Binding D-lactate dehydratase, one mutation at a time

The target is D-lactate dehydratase: MSPPRRALIAITSASASLFQGTETTGLFITEALHPYNVLTAAGFEVDLASETGTYTPDWLSQQPDFLNGDDLATWSNPDSEFRKKLDNMIKASELDPSKYGLFYASAGHAALIDYPTATSLQSIAAQVWANGGIVSSVCHGPAIFANLIDPTTNEPLIKGKRITGFTTEAENTMKIMEELRSWGSEMVEEVADRLGAVYKRAPGIWDDFHVVDGRLVTGQNPASATSTAEAAVAVFETL

The starting minibinder is: QMTSKAYHNMFMKRMYYLLLVAQDKKLAELDPDSEQAIAIQEQFDEIAEASFELMDEDPSTEGFTEEELEYIRELRRR

A model of the two together, with the target as the first chain:
């Protein structure tokens, strides 16, 4: 039986200061907008949700280098379907997990804070996986896997899986590692290692890169958000 | 058409620039002896070093306006 053609894009509820108070991290905008565009174009009904029903946009994701052209036009229009869904999110706990055939974790650095203990989002991802659907993430999204158990094996969902996500090299290049540690957060590579996943990455920290391991589809960074969603759809179409 | 390396370098130069501008502005608002100002200055010095090294290694100015470049040159003179 094919999974339902309905997707949930998970959004971080957290916000945090970076660079000693000069910037605020939260949702990396295009890591939600790009999969939204891919999934809707592929005929999915798409919901957005966060653990608390709220979000804060990340500072870097709002810079012209990351938000321009059609992306900026959509973001700047509060009446766009994307913005209406984002600005009126329901708490993850209020969603019916059985409705979704695809789960896609968007990110921003703040996801390192809340995703590890986002039990409602994790429950939806586990149910999608148990029902034969797609689980996907990009960038810091693999923080969602930190306490996510596959109910069919009773092991971490990513155990033995090949994944990618935001590199520790990129964190060091941005000079923010001490701040991330002050949050008590694990890096994506550390989550992968602790849970017995095989971490993969592109040579360049900003390269468009994704990994497909069966129904688990992960992308490295913001540049990878579209290709990761496209790969997730391609896998979905085989189910 | 830019190579993948050239594109990466332009992107990193842009990101460092944005961070340095923000930190410089914040530092101007703070007591220089405060814990926050000391922490920002330390991080600023690390980012500036990385930025200047990258600009020396790859001197292309693609992606920058002349105003932005003058700001960077001013930071470098400090």

All structures and binding effects here are model predictions, so experiments might show something different.

1. Ile47 to Asn, in the binder's second helix, is predicted to diminish binding sharply. The isoleucine rests against the target's Phe19 and Lys175, whereas the asparagine only grazes Lys175. The binder also shifts its pose, picking up contacts with target Trp206 and Leu60 while losing others with Trp59 and Gln20. A small polar side chain is probably a poor substitute for nonpolar bulk here. The starting design remains the current lead.

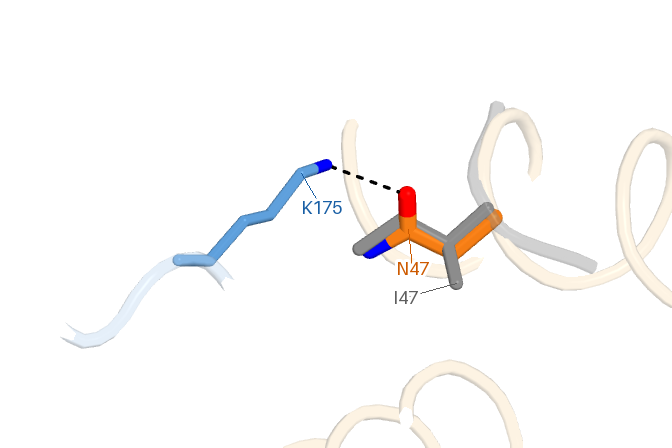
Ile47 to Asn beside target Lys175, with the old binder overlaid on the new pose, the old side chain in gray, the new one in orange and the target in blue. Here and below, any dashes link polar atoms that lie close in one sampled model; only those that persist from model to model count as bonds in the text.

2. Met15 to Ile, in the binder's first helix, is far superior by the score. Methionine touches the target's Leu60, Met174 and Trp206, and isoleucine keeps only Leu60 and Trp206, so the contacts alone do not explain the gain. One possibility is that a shorter, stiffer side chain gives up less freedom when it settles into this hydrophobic patch. The variant becomes the current lead.

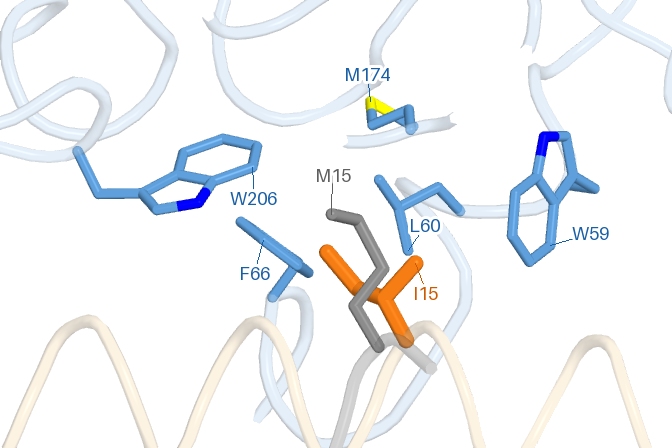
Met15 to Ile among the target's Trp59, Leu60, Phe66, Met174 and Trp206.

3. With Tyr16 to Gln, one step along the same helix, predicted binding is greatly reduced. The tyrosine makes a hydrogen bond to the backbone of target Thr173, while the glutamine finds no lasting partner. Packing is also lost between binder Arg14 and target Asp65, and between binder Glu46 and target Lys175. Glutamine can form hydrogen bonds too, but it may lack the reach and rigidity that the ring provides. Tyr16 stays.

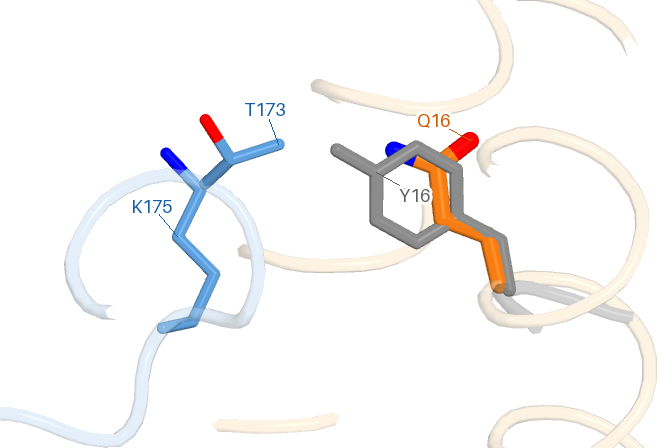
Tyr16 to Gln, shown with target Thr173 and Lys175.

4. Leu19 to Ile, in the binder's first helix, is predicted to stabilize the complex. Both isomers lie against the rings of the target's Phe19 and Trp59. The new contacts appear elsewhere: binder Gln23 gains a hydrogen bond to the backbone of target Phe19, and binder Gln43 meets target Gln20. Moving the branch point of the side chain may let the surrounding surfaces fit more closely. Ile19 joins Ile15 in the current lead.

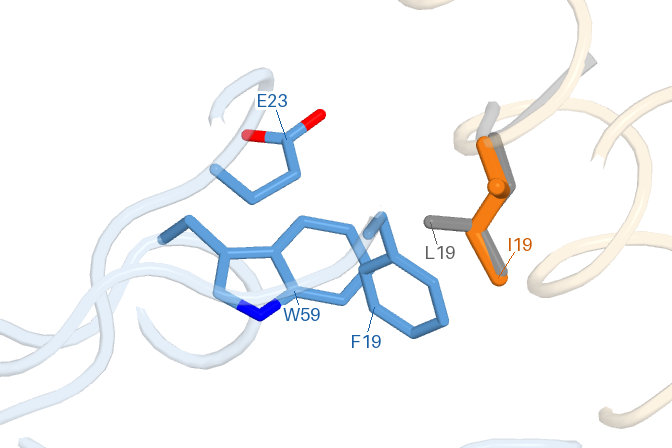
Leu19 to Ile next to the target's Phe19, Glu23 and Trp59.

5. Gln36 to Ser, in the binder's second helix, leaves predicted binding essentially unchanged. The glutamine reaches the backbone of target Gln20 with a hydrogen bond, and the shorter serine has no persistent contact. Binder Arg14 and Ile19 also lose their packing with target Asp65 and Trp59, respectively. The hydrogen bond seems to be worth little, perhaps because water can replace it. The mutation is not carried forward.

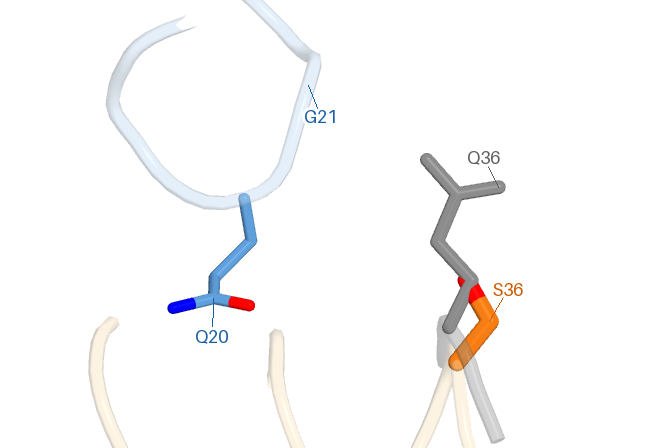
Gln36 to Ser near target Gln20 and Gly21.

6. Ser4 to Ala, at the start of the binder's first helix, is neither superior nor inferior by the score. Removing the hydroxyl removes a hydrogen bond to target Asp207 and leaves the position without a regular partner. Either that bond adds little, or alanine's preference for helices makes up for it. The current lead keeps Ser4.

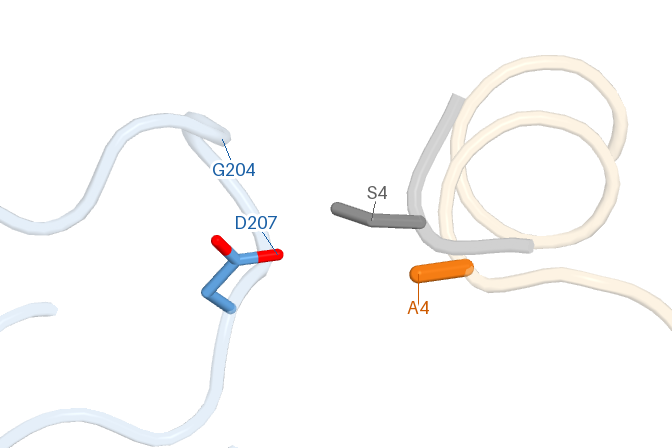
Ser4 to Ala with the target's Gly204 and Asp207.

7. Predicted binding is about the same after Ile47 to Trp in the binder's second helix. Tryptophan retains the contacts with target Phe19 and Lys175 and adds a hydrogen bond to the backbone of Met174. Binder Ala22 now touches target Glu23 and Trp59, but binder Gln43 lets go of target Phe19 and Glu179. Taken with the asparagine in trial 1, this suggests that a sizable, mostly nonpolar side chain matters more than its exact shape. Ile47 is retained.

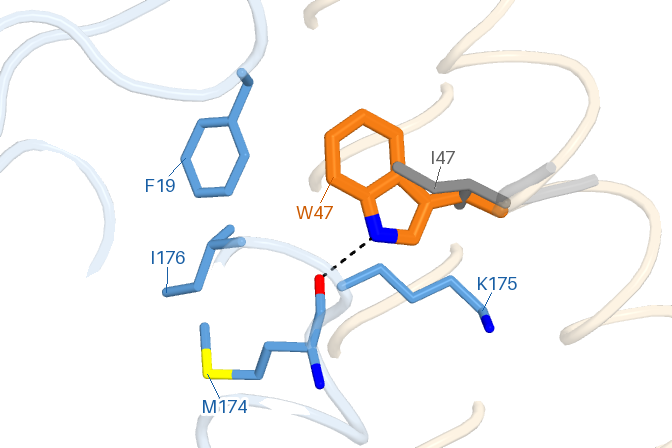
Ile47 to Trp alongside target Phe19, Met174, Lys175 and Ile176.

8. Leu18 to Ile, in the binder's first helix, is predicted neither to boost nor to diminish binding appreciably. Either side chain leans on target Gln63, and binder Ile15 gains a contact with target Phe66. The swap that helps at position 19 makes little difference here, possibly because a flexible glutamine is less selective about shape than a pair of aromatic rings. Leu18 stays in the current lead.

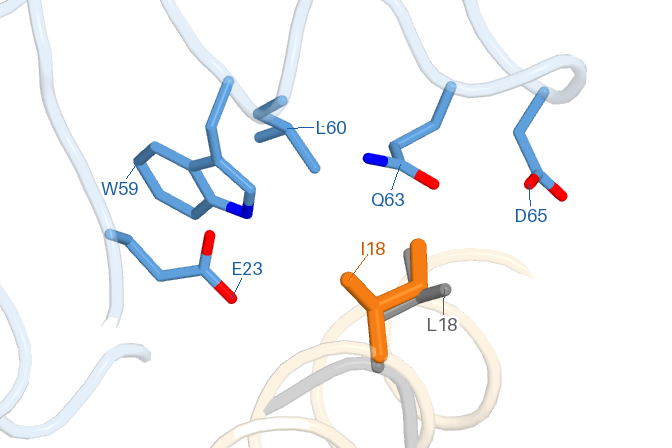
Leu18 to Ile with the target's Glu23, Trp59, Leu60, Gln63 and Asp65.

9. Gln43 to Tyr, in the binder's second helix, comes out about level by the score. The glutamine contacts target Phe19 and Gln20 and forms hydrogen bonds to Glu179 and the Lys175 backbone. Tyrosine lies against Phe19, Gln20 and Lys175 and bonds to the Met174 backbone instead. Other contacts rearrange, with binder Ile15 trading target Trp206 for Phe66, for example. The gains and losses plausibly cancel, and Gln43 is kept.

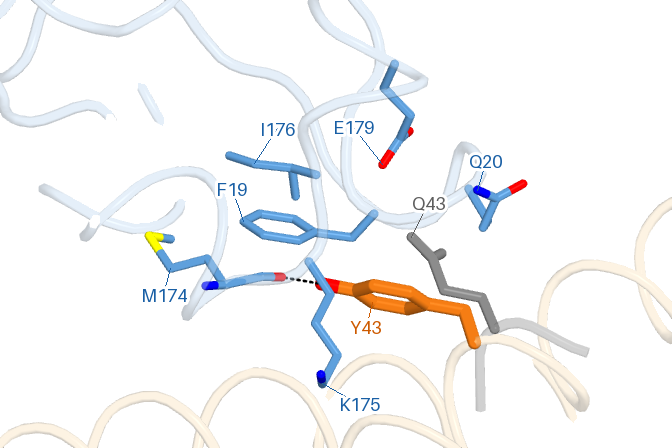
Gln43 to Tyr amid target Phe19, Gln20, Met174, Lys175 and Glu179.

10. Ala50 to Lys, further along the binder's second helix, is predicted to destabilize the complex. Alanine only brushes target Lys175, while lysine presses against it and brings two positive charges together. Binder Glu46 gains a salt bridge to that same target lysine, but binder Gln43 loses its bond to target Glu179, and binder Ile47 parts from target Phe19. Charge repulsion is the likely cost. Ala50 remains.

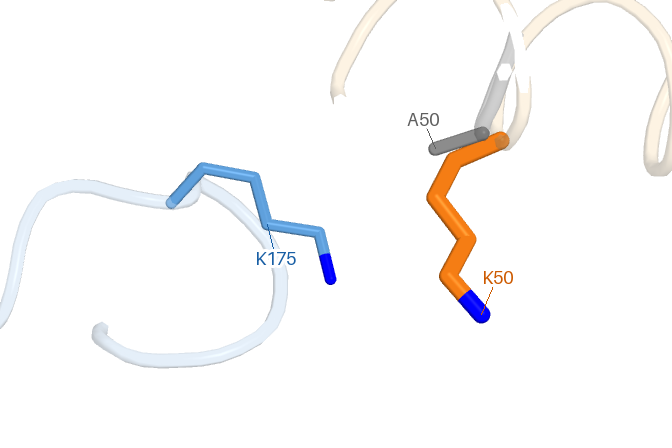
Ala50 to Lys beside the target's Lys175.

11. Ile19 to Trp, in the binder's first helix, is inferior by the score. The large ring still meets the target's Phe19 and Trp59 and also reaches the target's Leu18. Although some new packing appears nearby, both contacts gained in trial 4 disappear, including the hydrogen bond from binder Gln23 to the target backbone. Tryptophan may be too bulky to allow the fit that isoleucine permits. The current lead keeps Ile19.

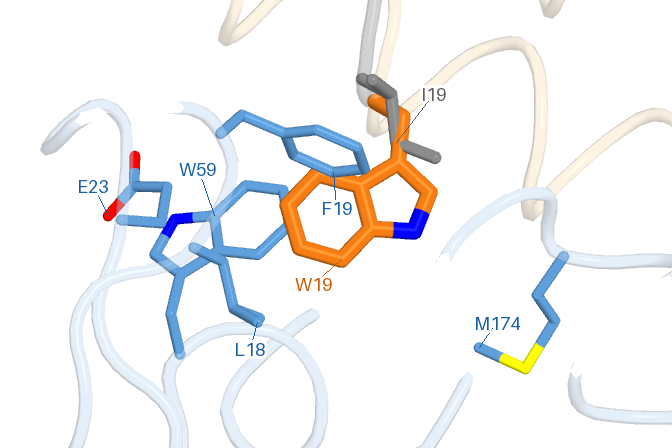
Ile19 to Trp among target Leu18, Phe19, Glu23, Trp59 and Met174.

12. His8 to Asn, early in the binder's first helix, is predicted to boost binding. Histidine simply rests on target Ile205. Asparagine nestles against the target's Gly204 and Trp206 and makes hydrogen bonds to Asp207 and to the backbones of Ile205 and Trp206. Nearby, binder Tyr7 also comes into contact with target Trp206. Loops often leave backbone groups free, and a compact amide that both donates and accepts hydrogen bonds appears well matched to this one. Asn8 enters the current lead.

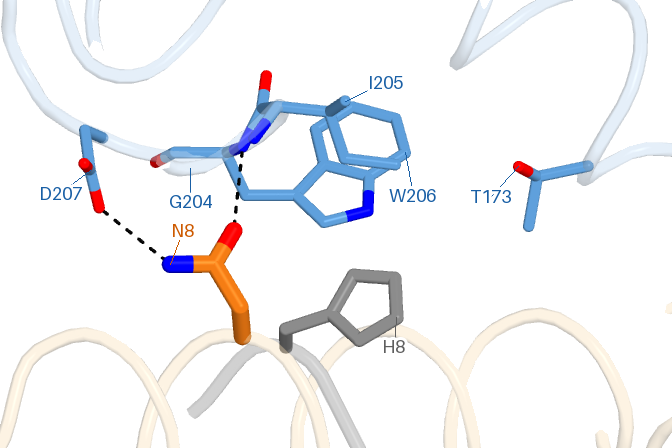
His8 to Asn with the target's Thr173, Gly204, Ile205, Trp206 and Asp207.

13. After Gln23 to Met, late in the binder's first helix, predicted binding is largely unchanged. Methionine stays against target Phe19 but gives up the hydrogen bond to its backbone and the contact with target Thr22. Meanwhile, binder Gln43 gains a hydrogen bond to target Gln20. The bond from position 23 looks dispensable, which cautions against using it alone to explain the results at position 19. The binder keeps Gln23.

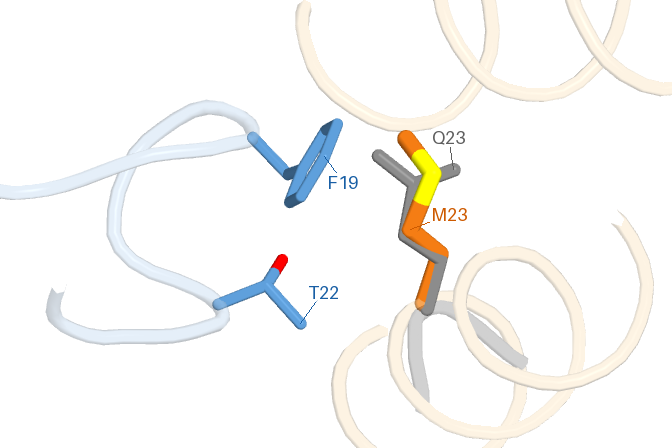
Gln23 to Met next to target Phe19 and Thr22.

14. Gln36 to Met, in the binder's second helix, roughly ties with the current lead by the score. The hydrogen bond to the backbone of target Gln20 gives way to a contact with target Gly21. Glutamine, serine and methionine differ widely in size or polarity yet all are tolerated, so this position probably contributes little. The mutation is set aside.

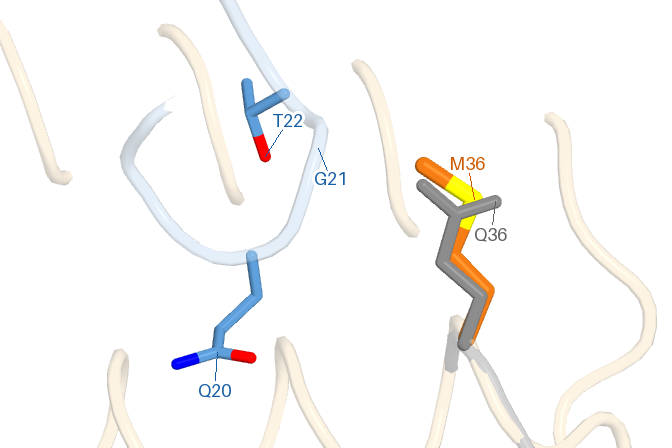
Gln36 to Met by the target's Gln20, Gly21 and Thr22.

15. With Asn8 to Ile in the binder's first helix, predicted binding is reduced. Isoleucine covers the target's Gly204, Ile205 and Trp206, but its hydrocarbon side chain cannot make any of the asparagine's hydrogen bonds. Binder Tyr7 also loses touch with target Trp206. Histidine and isoleucine both contact this loop without bonding to it, and both trail asparagine, which points to the hydrogen bonds as the useful feature. Asn8 stays.

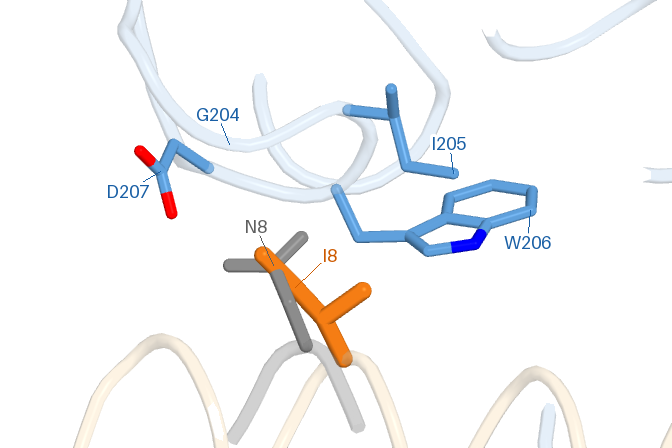
Asn8 to Ile alongside target Gly204, Ile205, Trp206 and Asp207.

16. Thr3 to Ser, in the loop before the binder's first helix, is predicted to leave the complex about as stable as before. Neither residue holds a contact with the target, though binder Met12 gains one with target Met174. A conservative change off the interface would be expected to matter little. Thr3 is retained.

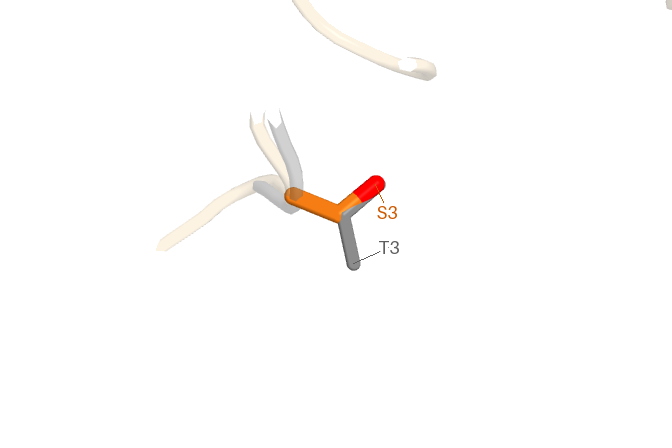
Thr3 to Ser, with no target residue near enough to be shown.

17. Gln43 to Asn, in the binder's second helix, leaves predicted binding much as it is. The shorter amide still touches target Gln20 and bonds to the Lys175 backbone, but no longer reaches Phe19 or Glu179. Binder Ile47 regains target Phe19, while a few contacts from the first helix drop away. As with tyrosine at this position, the bond to target Glu179 appears optional. The current lead is unaltered.

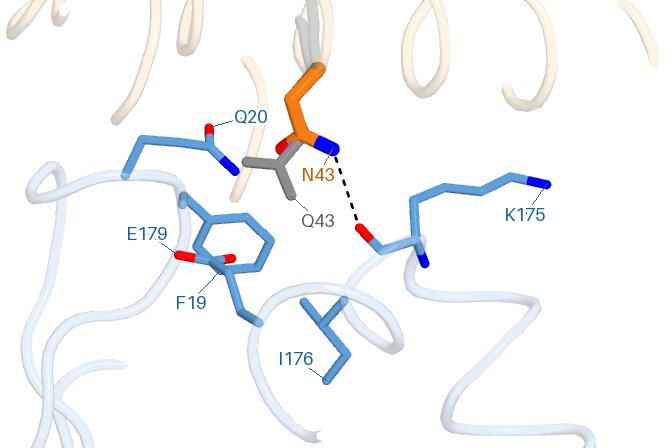
Gln43 to Asn with the target's Phe19, Gln20, Lys175, Ile176 and Glu179.

The best design overall combines His8 to Asn, Met15 to Ile and Leu19 to Ile. It is far superior to the start by the score, and its interface is predicted with confidence.

Its sequence is: QMTSKAYNNMFMKRIYYLILVAQDKKLAELDPDSEQAIAIQEQFDEIAEASFELMDEDPSTEGFTEEELEYIRELRRR

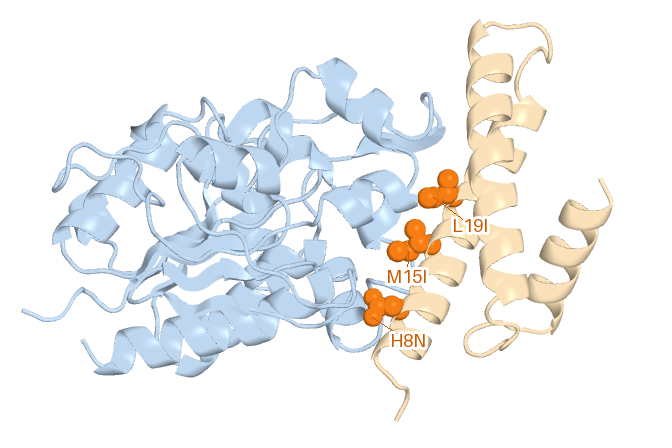
The whole final complex, with the target in pale blue, the binder in pale orange and the side chains that differ from the start as orange spheres.

For this target, the predictions favor a first helix that combines compact hydrophobic side chains with well-placed hydrogen bonds. Isoleucine is preferred at binder position 15, near the target's Leu60, Phe66 and Trp206, and at position 19, beside the target's Phe19. Asparagine at position 8 suits the target loop from Gly204 to Asp207, and tyrosine at position 16 reaches the backbone of target Thr173. On the second helix, position 47 calls for nonpolar bulk next to target Lys175, which either isoleucine or tryptophan supplies. Binder positions 3, 4, 18, 23, 36 and 43 tolerate the substitutions tried, even when a hydrogen bond is lost.

The predictions weigh most heavily against a small polar residue at binder position 47 and against replacing Tyr16 with glutamine. They also disfavor a side chain at position 8 that makes no hydrogen bonds to the loop, a ring as large as tryptophan at position 19, and a positive charge at position 50, where it faces the target's Lys175.